User: The nanobody covers a patch of helices and loops, including the N-terminal tail, on a HigA family addiction module antidote protein from a Chloroflexota bacterium.

Target: MPMKSPPHPGDTVLVLCFEPFDLSITDAATHLKVDETYLAALCEGQDRITADLAVRLEQAFGGTAESWLRLQTAHDLELARSSTCDVERFEPAA

Starting nanobody: DVQLQESGGGLVQAGGSLRLSCAASGSNVSISIMGWWRQAPGKEREFVARIDNEGVIVLADSVKGRFTISIDSAENTLALQMNRLKPEDTAVYYCFALSDQLYWGQGTQVTVSS

Folding the sequences together gives this model.
């Protein structure tokens, strides 16, 4: 069975940061010094990676804050693009 | 989109060595972390190793001292040198890469006979 991309950025945090070290959500939240309820929601796909969390992930687990945010940005754009967007390109008056 | 192509798997006797390679191609989005997970039949997946874009390496305890991970950033090619292989290392090894998503390779079979 090939491995599949996680459907939410929070799943990627679990796969790359918590599972390799057998960290529970409680222990991860303690180490990252973030709210446990927020972190649990993120890992359940119900919240988002903030810039604050991205910096903490870089410091604790590696990668770059930019790539953690890029992961979230890509997810957000995927959702936005799945909606119809009826906006015309702006043209200067003739 | 990033495409990952693994190579180097095969059959080897216990105590032997294998070198896995993973070539990344596709999107111009930079890769910040690359690494390996493995999965044996009927078992949960197991983290093996990863390396980030600053060269920080994480190895699973089960492979420390036996496996070495490296990356050629000019070629976006990841390598896993596996020495002193044990039957317990038998699994499909999956390359992964983090960029705008978490990408996975198709996997390469490693079989270690006793």
């Amino acid at each position: 069975m090939p491995m599949k991309s996680p459907p939410h950025p929070g799943d990627t945090v679990l796969v790359l940061c918590f599972e390799p070290f057998d960290l529970s959500i409680t222990d991860a939240a303690t180490h990252l010094k973030v709210d446990e309820t927020y972190l649990a929601a993120l890992c359940e796909g119900q919240d988002r990676i903030t810039a604050d969390l991205a910096v903490r992930l870089e410091q604790a687990f590696g990668g770059t804050a930019e790539s953690w945010l890029r992961l979230q940005t890509a997810h957000d754009l995927e959702l936005a693009r799945s909606s119809t967007c009826d906006v015309e390109r702006f043209e200067p008056a003739a | 989109d990033v495409q990952l192509q693994e190579s180097g798997g095969g059959l080897v006797q216990a105590g032997g060595s294998l070198r896995l390679s993973c070539a990344a191609s596709g999107s111009n989005v930079s890769i910040s972390i690359m690494g390996w997970w493995r999965q044996a039949p009927g078992k949960e997946r197991e983290f093996v190793a990863r390396i980030d874009n600053e060269g920080v390496i994480v190895l699973a305890d089960s492979v420390k001292g036996r496996f070495t991970i490296s990356i050629d950033s000019a070629e976006n090619t990841l390598a896993l040198q596996m020495n002193r292989l044990k039957p317990e290392d038998t699994a499909v090894y999956y390359c992964f890469a983090l960029s705008d998503q978490l990408y996975w390779g198709q996997g390469t079979q490693v079989t270690v006979s006793s």

What holds them together?

Expert: Every structure and binding effect here is computed, not measured. Numbering sequentially along each chain, the nanobody's framework meets the target's tail and Val15–Pro20 stretch, CDR1 and CDR2 lie near Gly63, and CDR3 reaches Leu16, Trp68 and Leu71. Each design mutates the incumbent, the best nanobody so far.

User: Binder Asn53 grazes target Gly63 and Thr64, Ser99 grazes Ser67 and Arg70, and Asp100 rests against Arg70. Would Asn53Arg, Ser99Phe and Asp100Glu improve binding?

Expert: Probably not; it looks unchanged, so the incumbent stays. Arg53 finds no lasting partner. Phe99 and Glu100 meet target Arg70, and Glu100 also Ala74, apparently to little benefit.

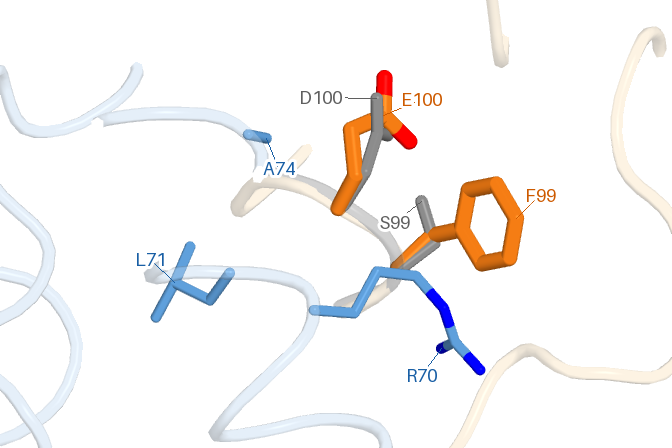
Asp100Glu and Ser99Phe near target Arg70, Leu71 and Ala74, with old side chains gray, new ones orange and target residues blue. Only one of the repeated predictions is pictured each time, with dashes for its possible hydrogen bonds; the text goes by what most predictions agree on, which may be fewer bonds.

User: Binder Ser32 touches target Gly63 and hydrogen-bonds to Ser67. Suppose Ser32Lys, Asn53Tyr and Asp100Tyr were introduced?

Expert: Binding would probably weaken. Lys32 and Tyr53 make no stable contact, and Tyr100 only skims target Leu71 and Ala74. Losing serine's short-range hydrogen bond may contribute.

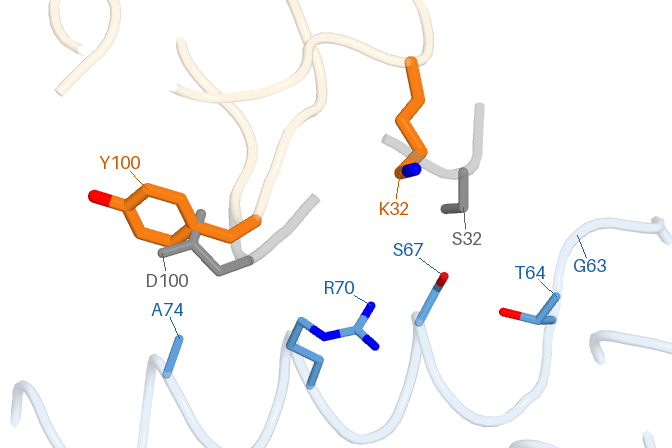
Asp100Tyr and Ser32Lys near target Gly63, Ser67 and Arg70.

User: Binder Arg50 hydrogen-bonds to the backbone of target Leu16 and Phe61. Does Arg50Ile with Asp100Tyr outperform the incumbent?

Expert: No, it is predicted to underperform badly, with no reliable binding mode. Isoleucine's side chain cannot donate those bonds, a plausible cause.

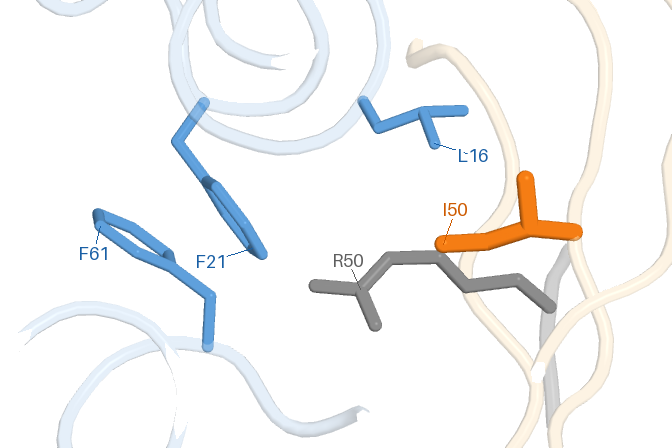
Arg50Ile near target Leu16, Phe21 and Phe61.

User: Binder Phe96 lies against target Leu16. Would Phe96Gln, Arg50Thr and Asp100Glu disrupt binding?

Expert: Yes, in the prediction. Gln96 still meets target Leu16, but Glu100 only brushes Arg70 and Thr50 loses contact, presumably being too short to reach the backbone.

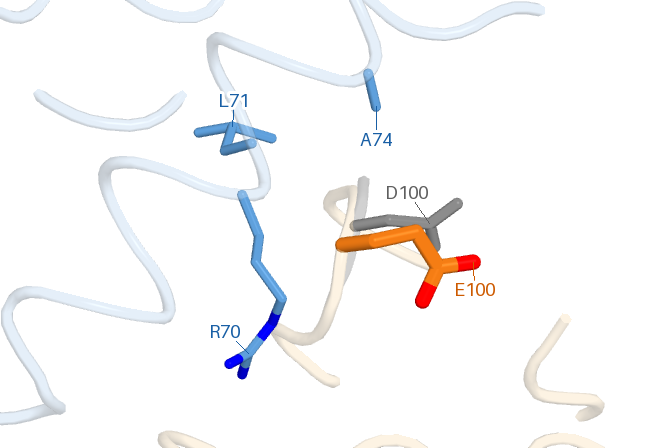
Asp100Glu near target Arg70, Leu71 and Ala74.

User: Say whether Arg50Ala with Asn53Gln, at those same CDR2 positions, hurts or helps.

Expert: It is predicted to hurt greatly. Gln53 settles against target Thr64, but Ala50 holds nothing, again suggesting that arginine's backbone bonds matter.

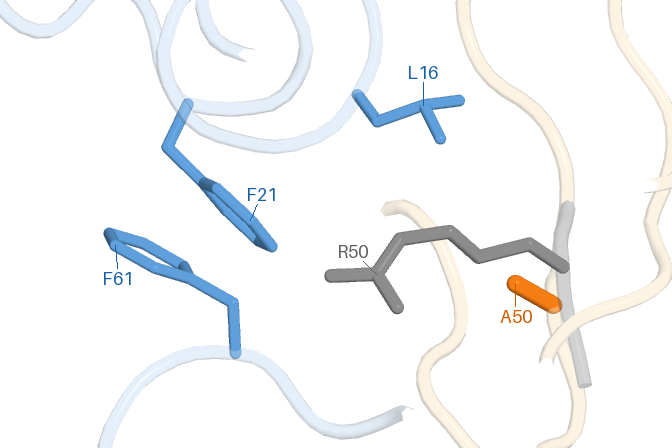
Arg50Ala near target Leu16, Phe21 and Phe61.

User: Binder Ile33 touches target Gly63. Leu102 contacts Pro6, Thr12, Val15 and Leu16, and its backbone bonds to Ser5. Would Ile33Thr, Asp100Glu and Leu102Phe make a better binder?

Expert: Probably not; it looks worse. Phe102 keeps leucine's contacts, but Thr33 leaves target Gly63, Glu100 leaves Arg70, and binder Leu98 loses Trp68. The cost may be shared.

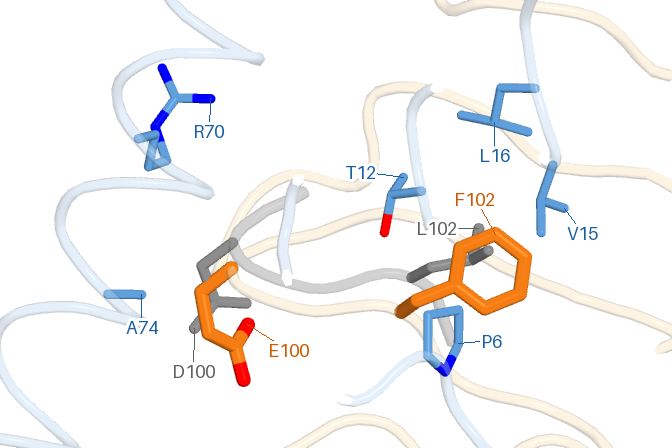
Leu102Phe and Asp100Glu near target Pro6, Val15, Leu16 and Arg70.

User: Suppose Ile33Tyr and Arg50Asp replaced the residues at target Gly63 and the Leu16 and Phe61 backbone?

Expert: Binding would probably weaken sharply, and no credible complex emerges. Aspartate would likely repel the carbonyl oxygens that arginine suits, and tyrosine may add crowding.

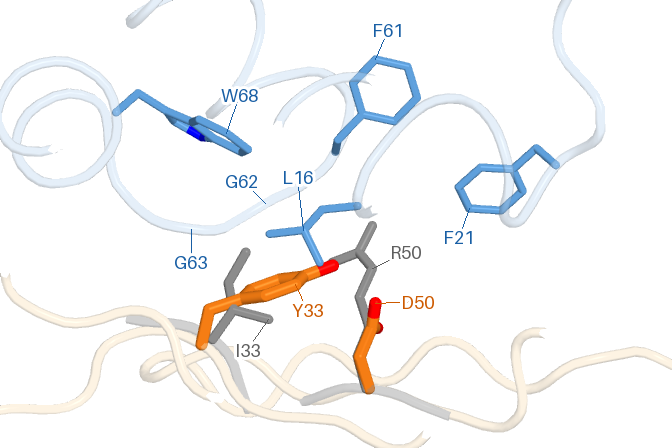
Ile33Tyr and Arg50Asp, overlaid on the incumbent's pose, near target Leu16, Phe61 and Gly63.

User: Binder Leu98 nestles against target Leu16, Trp68 and Leu71, while Gln101 skims Ser5 and Leu71. Does Leu98Arg with Gln101Leu outperform the incumbent?

Expert: No, it is predicted to fall far behind, without a trustworthy pose. Burying a charge among those hydrophobic residues is probably costly.

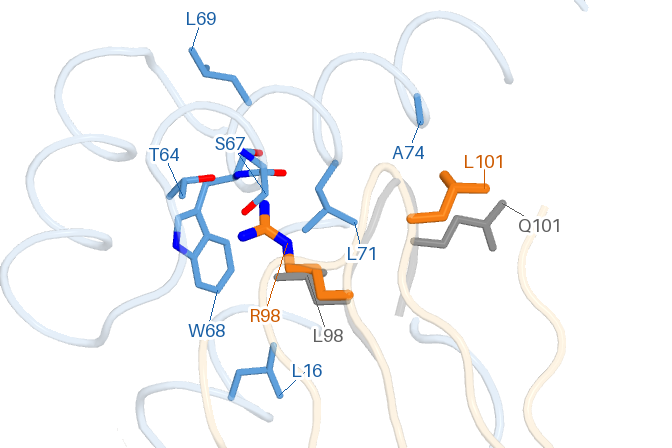
Leu98Arg and Gln101Leu, overlaid on the incumbent's pose, near target Leu16, Trp68 and Leu71.

User: Binder Ser30 brushes target Arg70, and Ser32 bonds to Ser67. Would Ser30Leu and Ser32Leu disrupt binding?

Expert: Yes, severely, by prediction. Leu30 has no firm contact, and Leu32 merely grazes target Ser67. Bonds to the tail's Lys4 and Ser5 also vanish, suggesting that the added bulk shifts the nanobody.

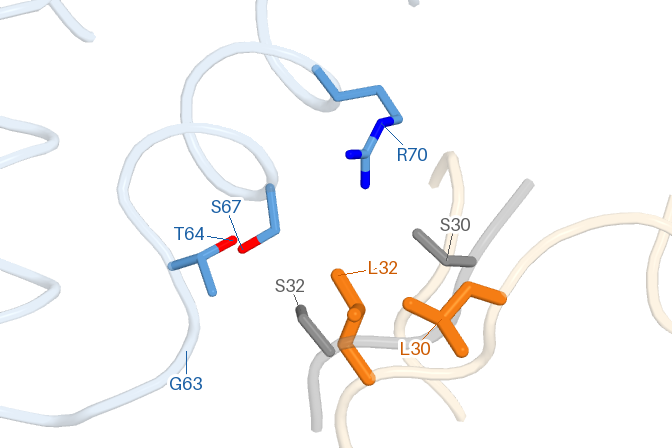
Ser32Leu and Ser30Leu near target Gly63, Ser67 and Arg70.

User: Say whether Ser30Trp, beside target Arg70, with Leu102Val, between the tail and Leu16, hurts or helps.

Expert: It likely hurts. Trp30 skims target Thr64 and Ser67, Val102 keeps only Thr12, and binder Trp104 loses Lys4 and Val15. Valine may be too short here.

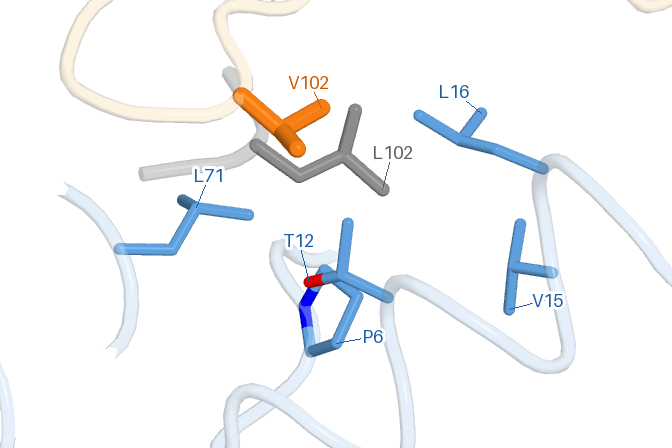
Leu102Val near target Pro6, Thr12, Val15 and Leu16.

User: Would Asp100Tyr, against target Arg70, and Gln101Trp, near Ser5 and Leu71, improve the binder?

Expert: Probably not; it looks worse. Tyr100 keeps target Arg70, and Trp101 spreads over Pro6, Ala74, His75 and Glu78. Binder Trp104 loses its bond to Lys4, which may outweigh the extra surface.

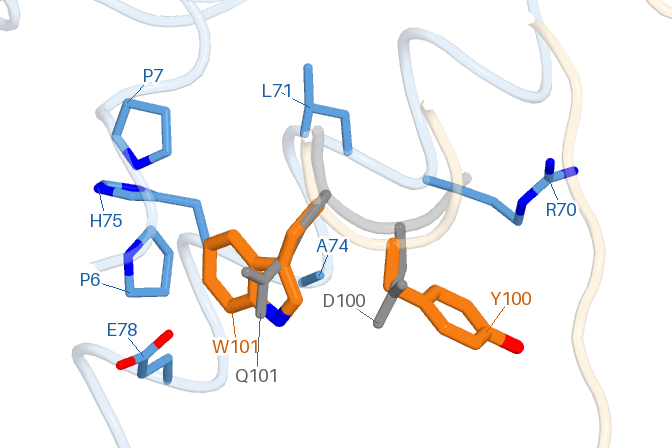
Gln101Trp and Asp100Tyr near target Pro6, Arg70, His75 and Glu78.

User: Binder Glu54 has no consistent partner, and Ser30 just reaches target Arg70. Suppose we introduced Ser30Thr and Glu54Lys?

Expert: Binding would likely improve, making this the incumbent. Thr30 still brushes target Arg70, while Lys54 bonds to the Gly63 backbone. A positive charge may also suit nearby target Glu58, though neither mutation is tested alone.

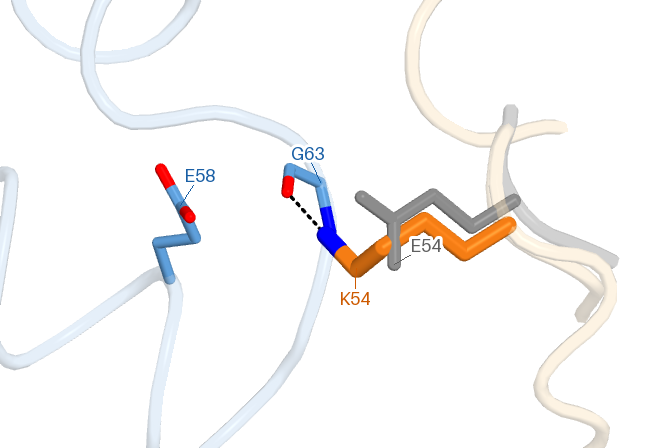
Glu54Lys near target Glu58 and Gly63.

User: Binder Asp52 also bonds to the target's Gly63 backbone. Does Asp52Glu with Asp100Arg and Leu102Val outperform the incumbent?

Expert: No, it is predicted to underperform. Glu52 touches target Gly62 instead, and both it and Lys54 lack the Gly63 bond. Val102 loses Val15, and Arg100 only skims Arg70, perhaps through charge repulsion.

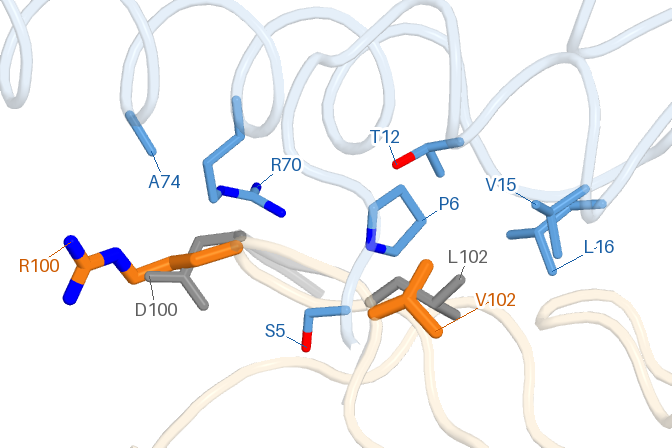
Leu102Val and Asp100Arg near target Val15, Leu16 and Arg70.

User: Binder Asn53 grazes target Gly63 and Thr64, and Leu98 now touches Leu16 and Trp68. Would Asn53His and Leu98Phe disrupt binding?

Expert: No, they are predicted to enhance it, and both carry forward. His53 lies against target Gly63 and Thr64, while Phe98 adds Thr12, Ser67 and Leu71. Fuller packing seems to outweigh lost bonds from binder Lys54 to Gly63 and Tyr94 to Met1.

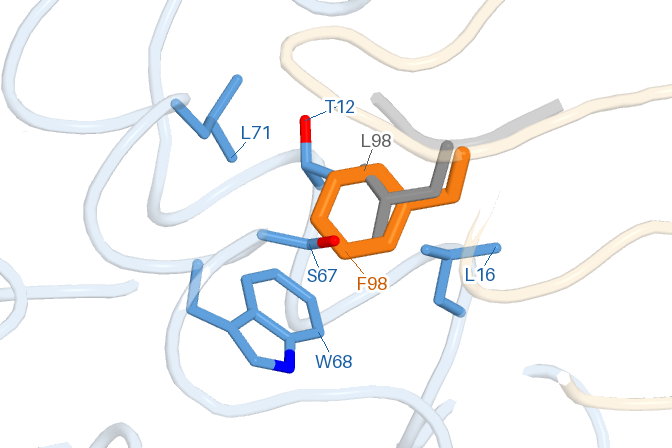
Leu98Phe near target Thr12, Leu16, Ser67, Trp68 and Leu71.

User: Binder Phe98 occupies that pocket, and the Ser99 backbone now bonds to target Ser67. Say whether Phe98Met with Ser99Thr hurts or helps.

Expert: It probably hurts. Met98 loses target Thr12 and Thr99 lacks the bond, although binder Lys54 gains a salt bridge to target Glu58. Flexible methionine may fill the pocket less well.

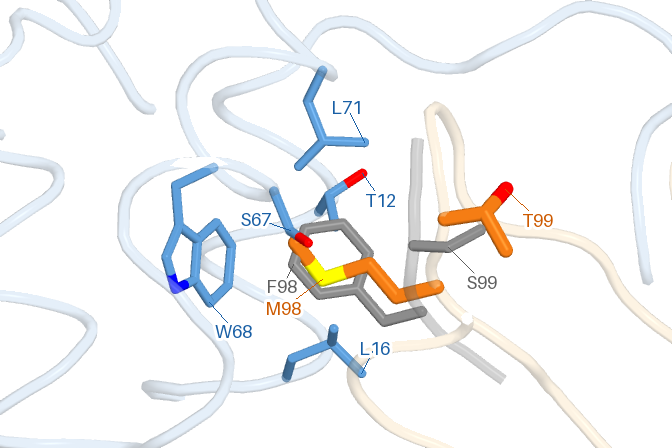
Phe98Met and Ser99Thr near target Thr12, Leu16, Ser67 and Trp68.

User: Binder Thr30 now skims target Ser67. Would Thr30Ile, with Phe98Val in the pocket, make a better binder?

Expert: Probably not; it looks much worse. Ile30 grazes target Arg70, and Val98 retains only Leu16 and Leu71, likely leaving a gap beside Trp68.

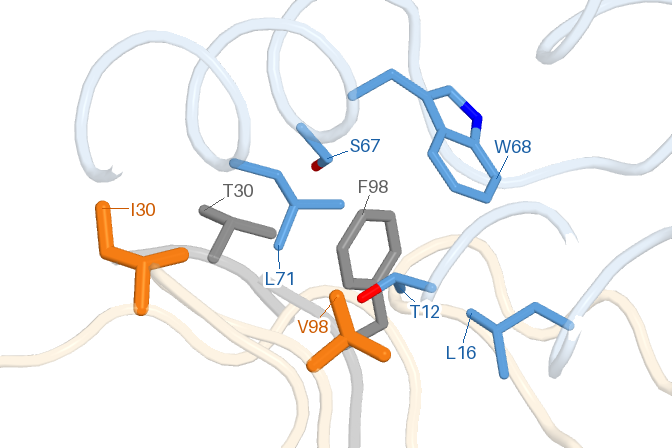
Phe98Val and Thr30Ile, with target Leu16, Trp68 and Leu71.

User: Binder Asn28 has no regular contact, Thr30 skims target Ser67, and Gln101 skims Leu71 and Ala74. Suppose Asn28Thr, Thr30Gly and Gln101Gly were introduced?

Expert: Binding would likely improve, so this becomes the incumbent. Thr28 stays unengaged, both glycines touch only lightly, and binder Tyr94 regains its bond to target Met1. These contacts hardly explain the gain; the loops may simply settle more easily.

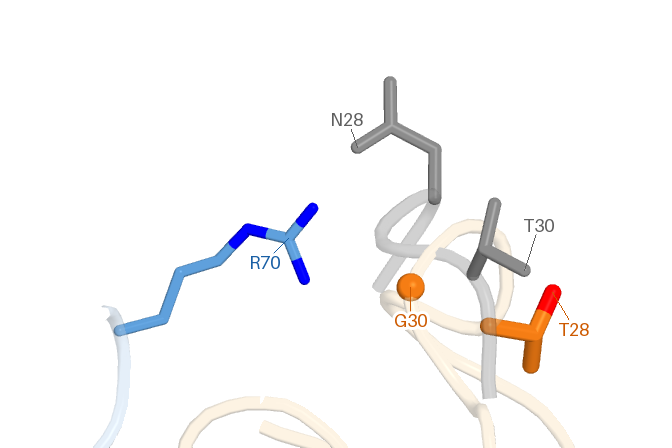
Thr30Gly and Asn28Thr near target Arg70.

User: Binder Gly30 brushes target Ser67 and Arg70, while Phe98 and Leu102 flank Leu16. Does Gly30Ser with Phe98Ile and Leu102Val outperform the incumbent?

Expert: No, it is predicted to underperform badly. Ser30 touches much as glycine does, but Ile98 keeps only target Leu16 and Leu71, and Val102 only meets Leu71. Shrinking both side chains probably hollows out the core.

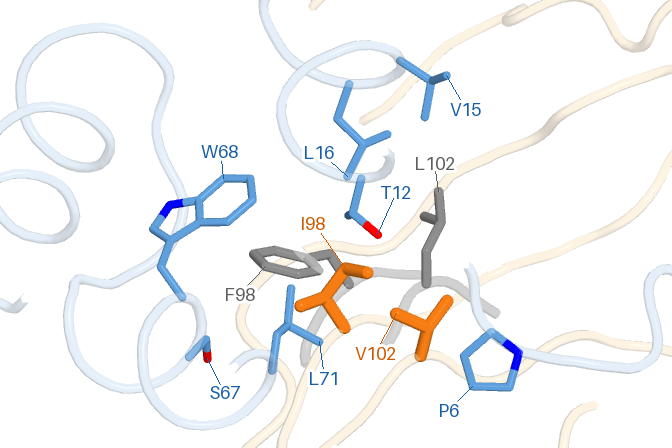
Phe98Ile and Leu102Val near target Pro6, Leu16, Trp68 and Leu71.

User: Which design is best overall?

Expert: The one carrying Asn28Thr, Ser30Gly, Asn53His, Glu54Lys, Leu98Phe and Gln101Gly. Its interface is confidently modelled, and it is predicted to bind far better than the start.

Final nanobody: DVQLQESGGGLVQAGGSLRLSCAASGSTVGISIMGWWRQAPGKEREFVARIDHKGVIVLADSVKGRFTISIDSAENTLALQMNRLKPEDTAVYYCFAFSDGLYWGQGTQVTVSS

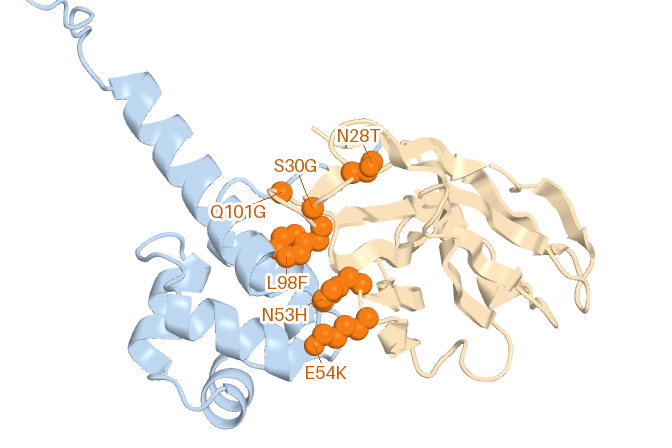
The whole final complex, target pale blue and binder pale orange, with side chains that differ from the start as orange spheres.

User: What does this target want from a binder?

Expert: The predictions favor large hydrophobic residues around target Leu16: Phe98 reaching Trp68, with Phe96 and Leu102 alongside. They favor Arg50 bonding to the target's Leu16 and Phe61 backbone, a small polar Ser32 at Ser67, and Ile33, Asp52 and His53 around Gly63, with Lys54 nearby. The framework stays intact, with Trp37 and Phe47 at target Pro20, Arg45 at Glu19, and Tyr94 and Trp104 along the tail.

They disfavor replacing Arg50, putting charged or beta-branched residues at 98, shortening 102 to valine, and adding bulk at 30, 32 or 101. Because mutations always come in groups, each of these preferences is an inference.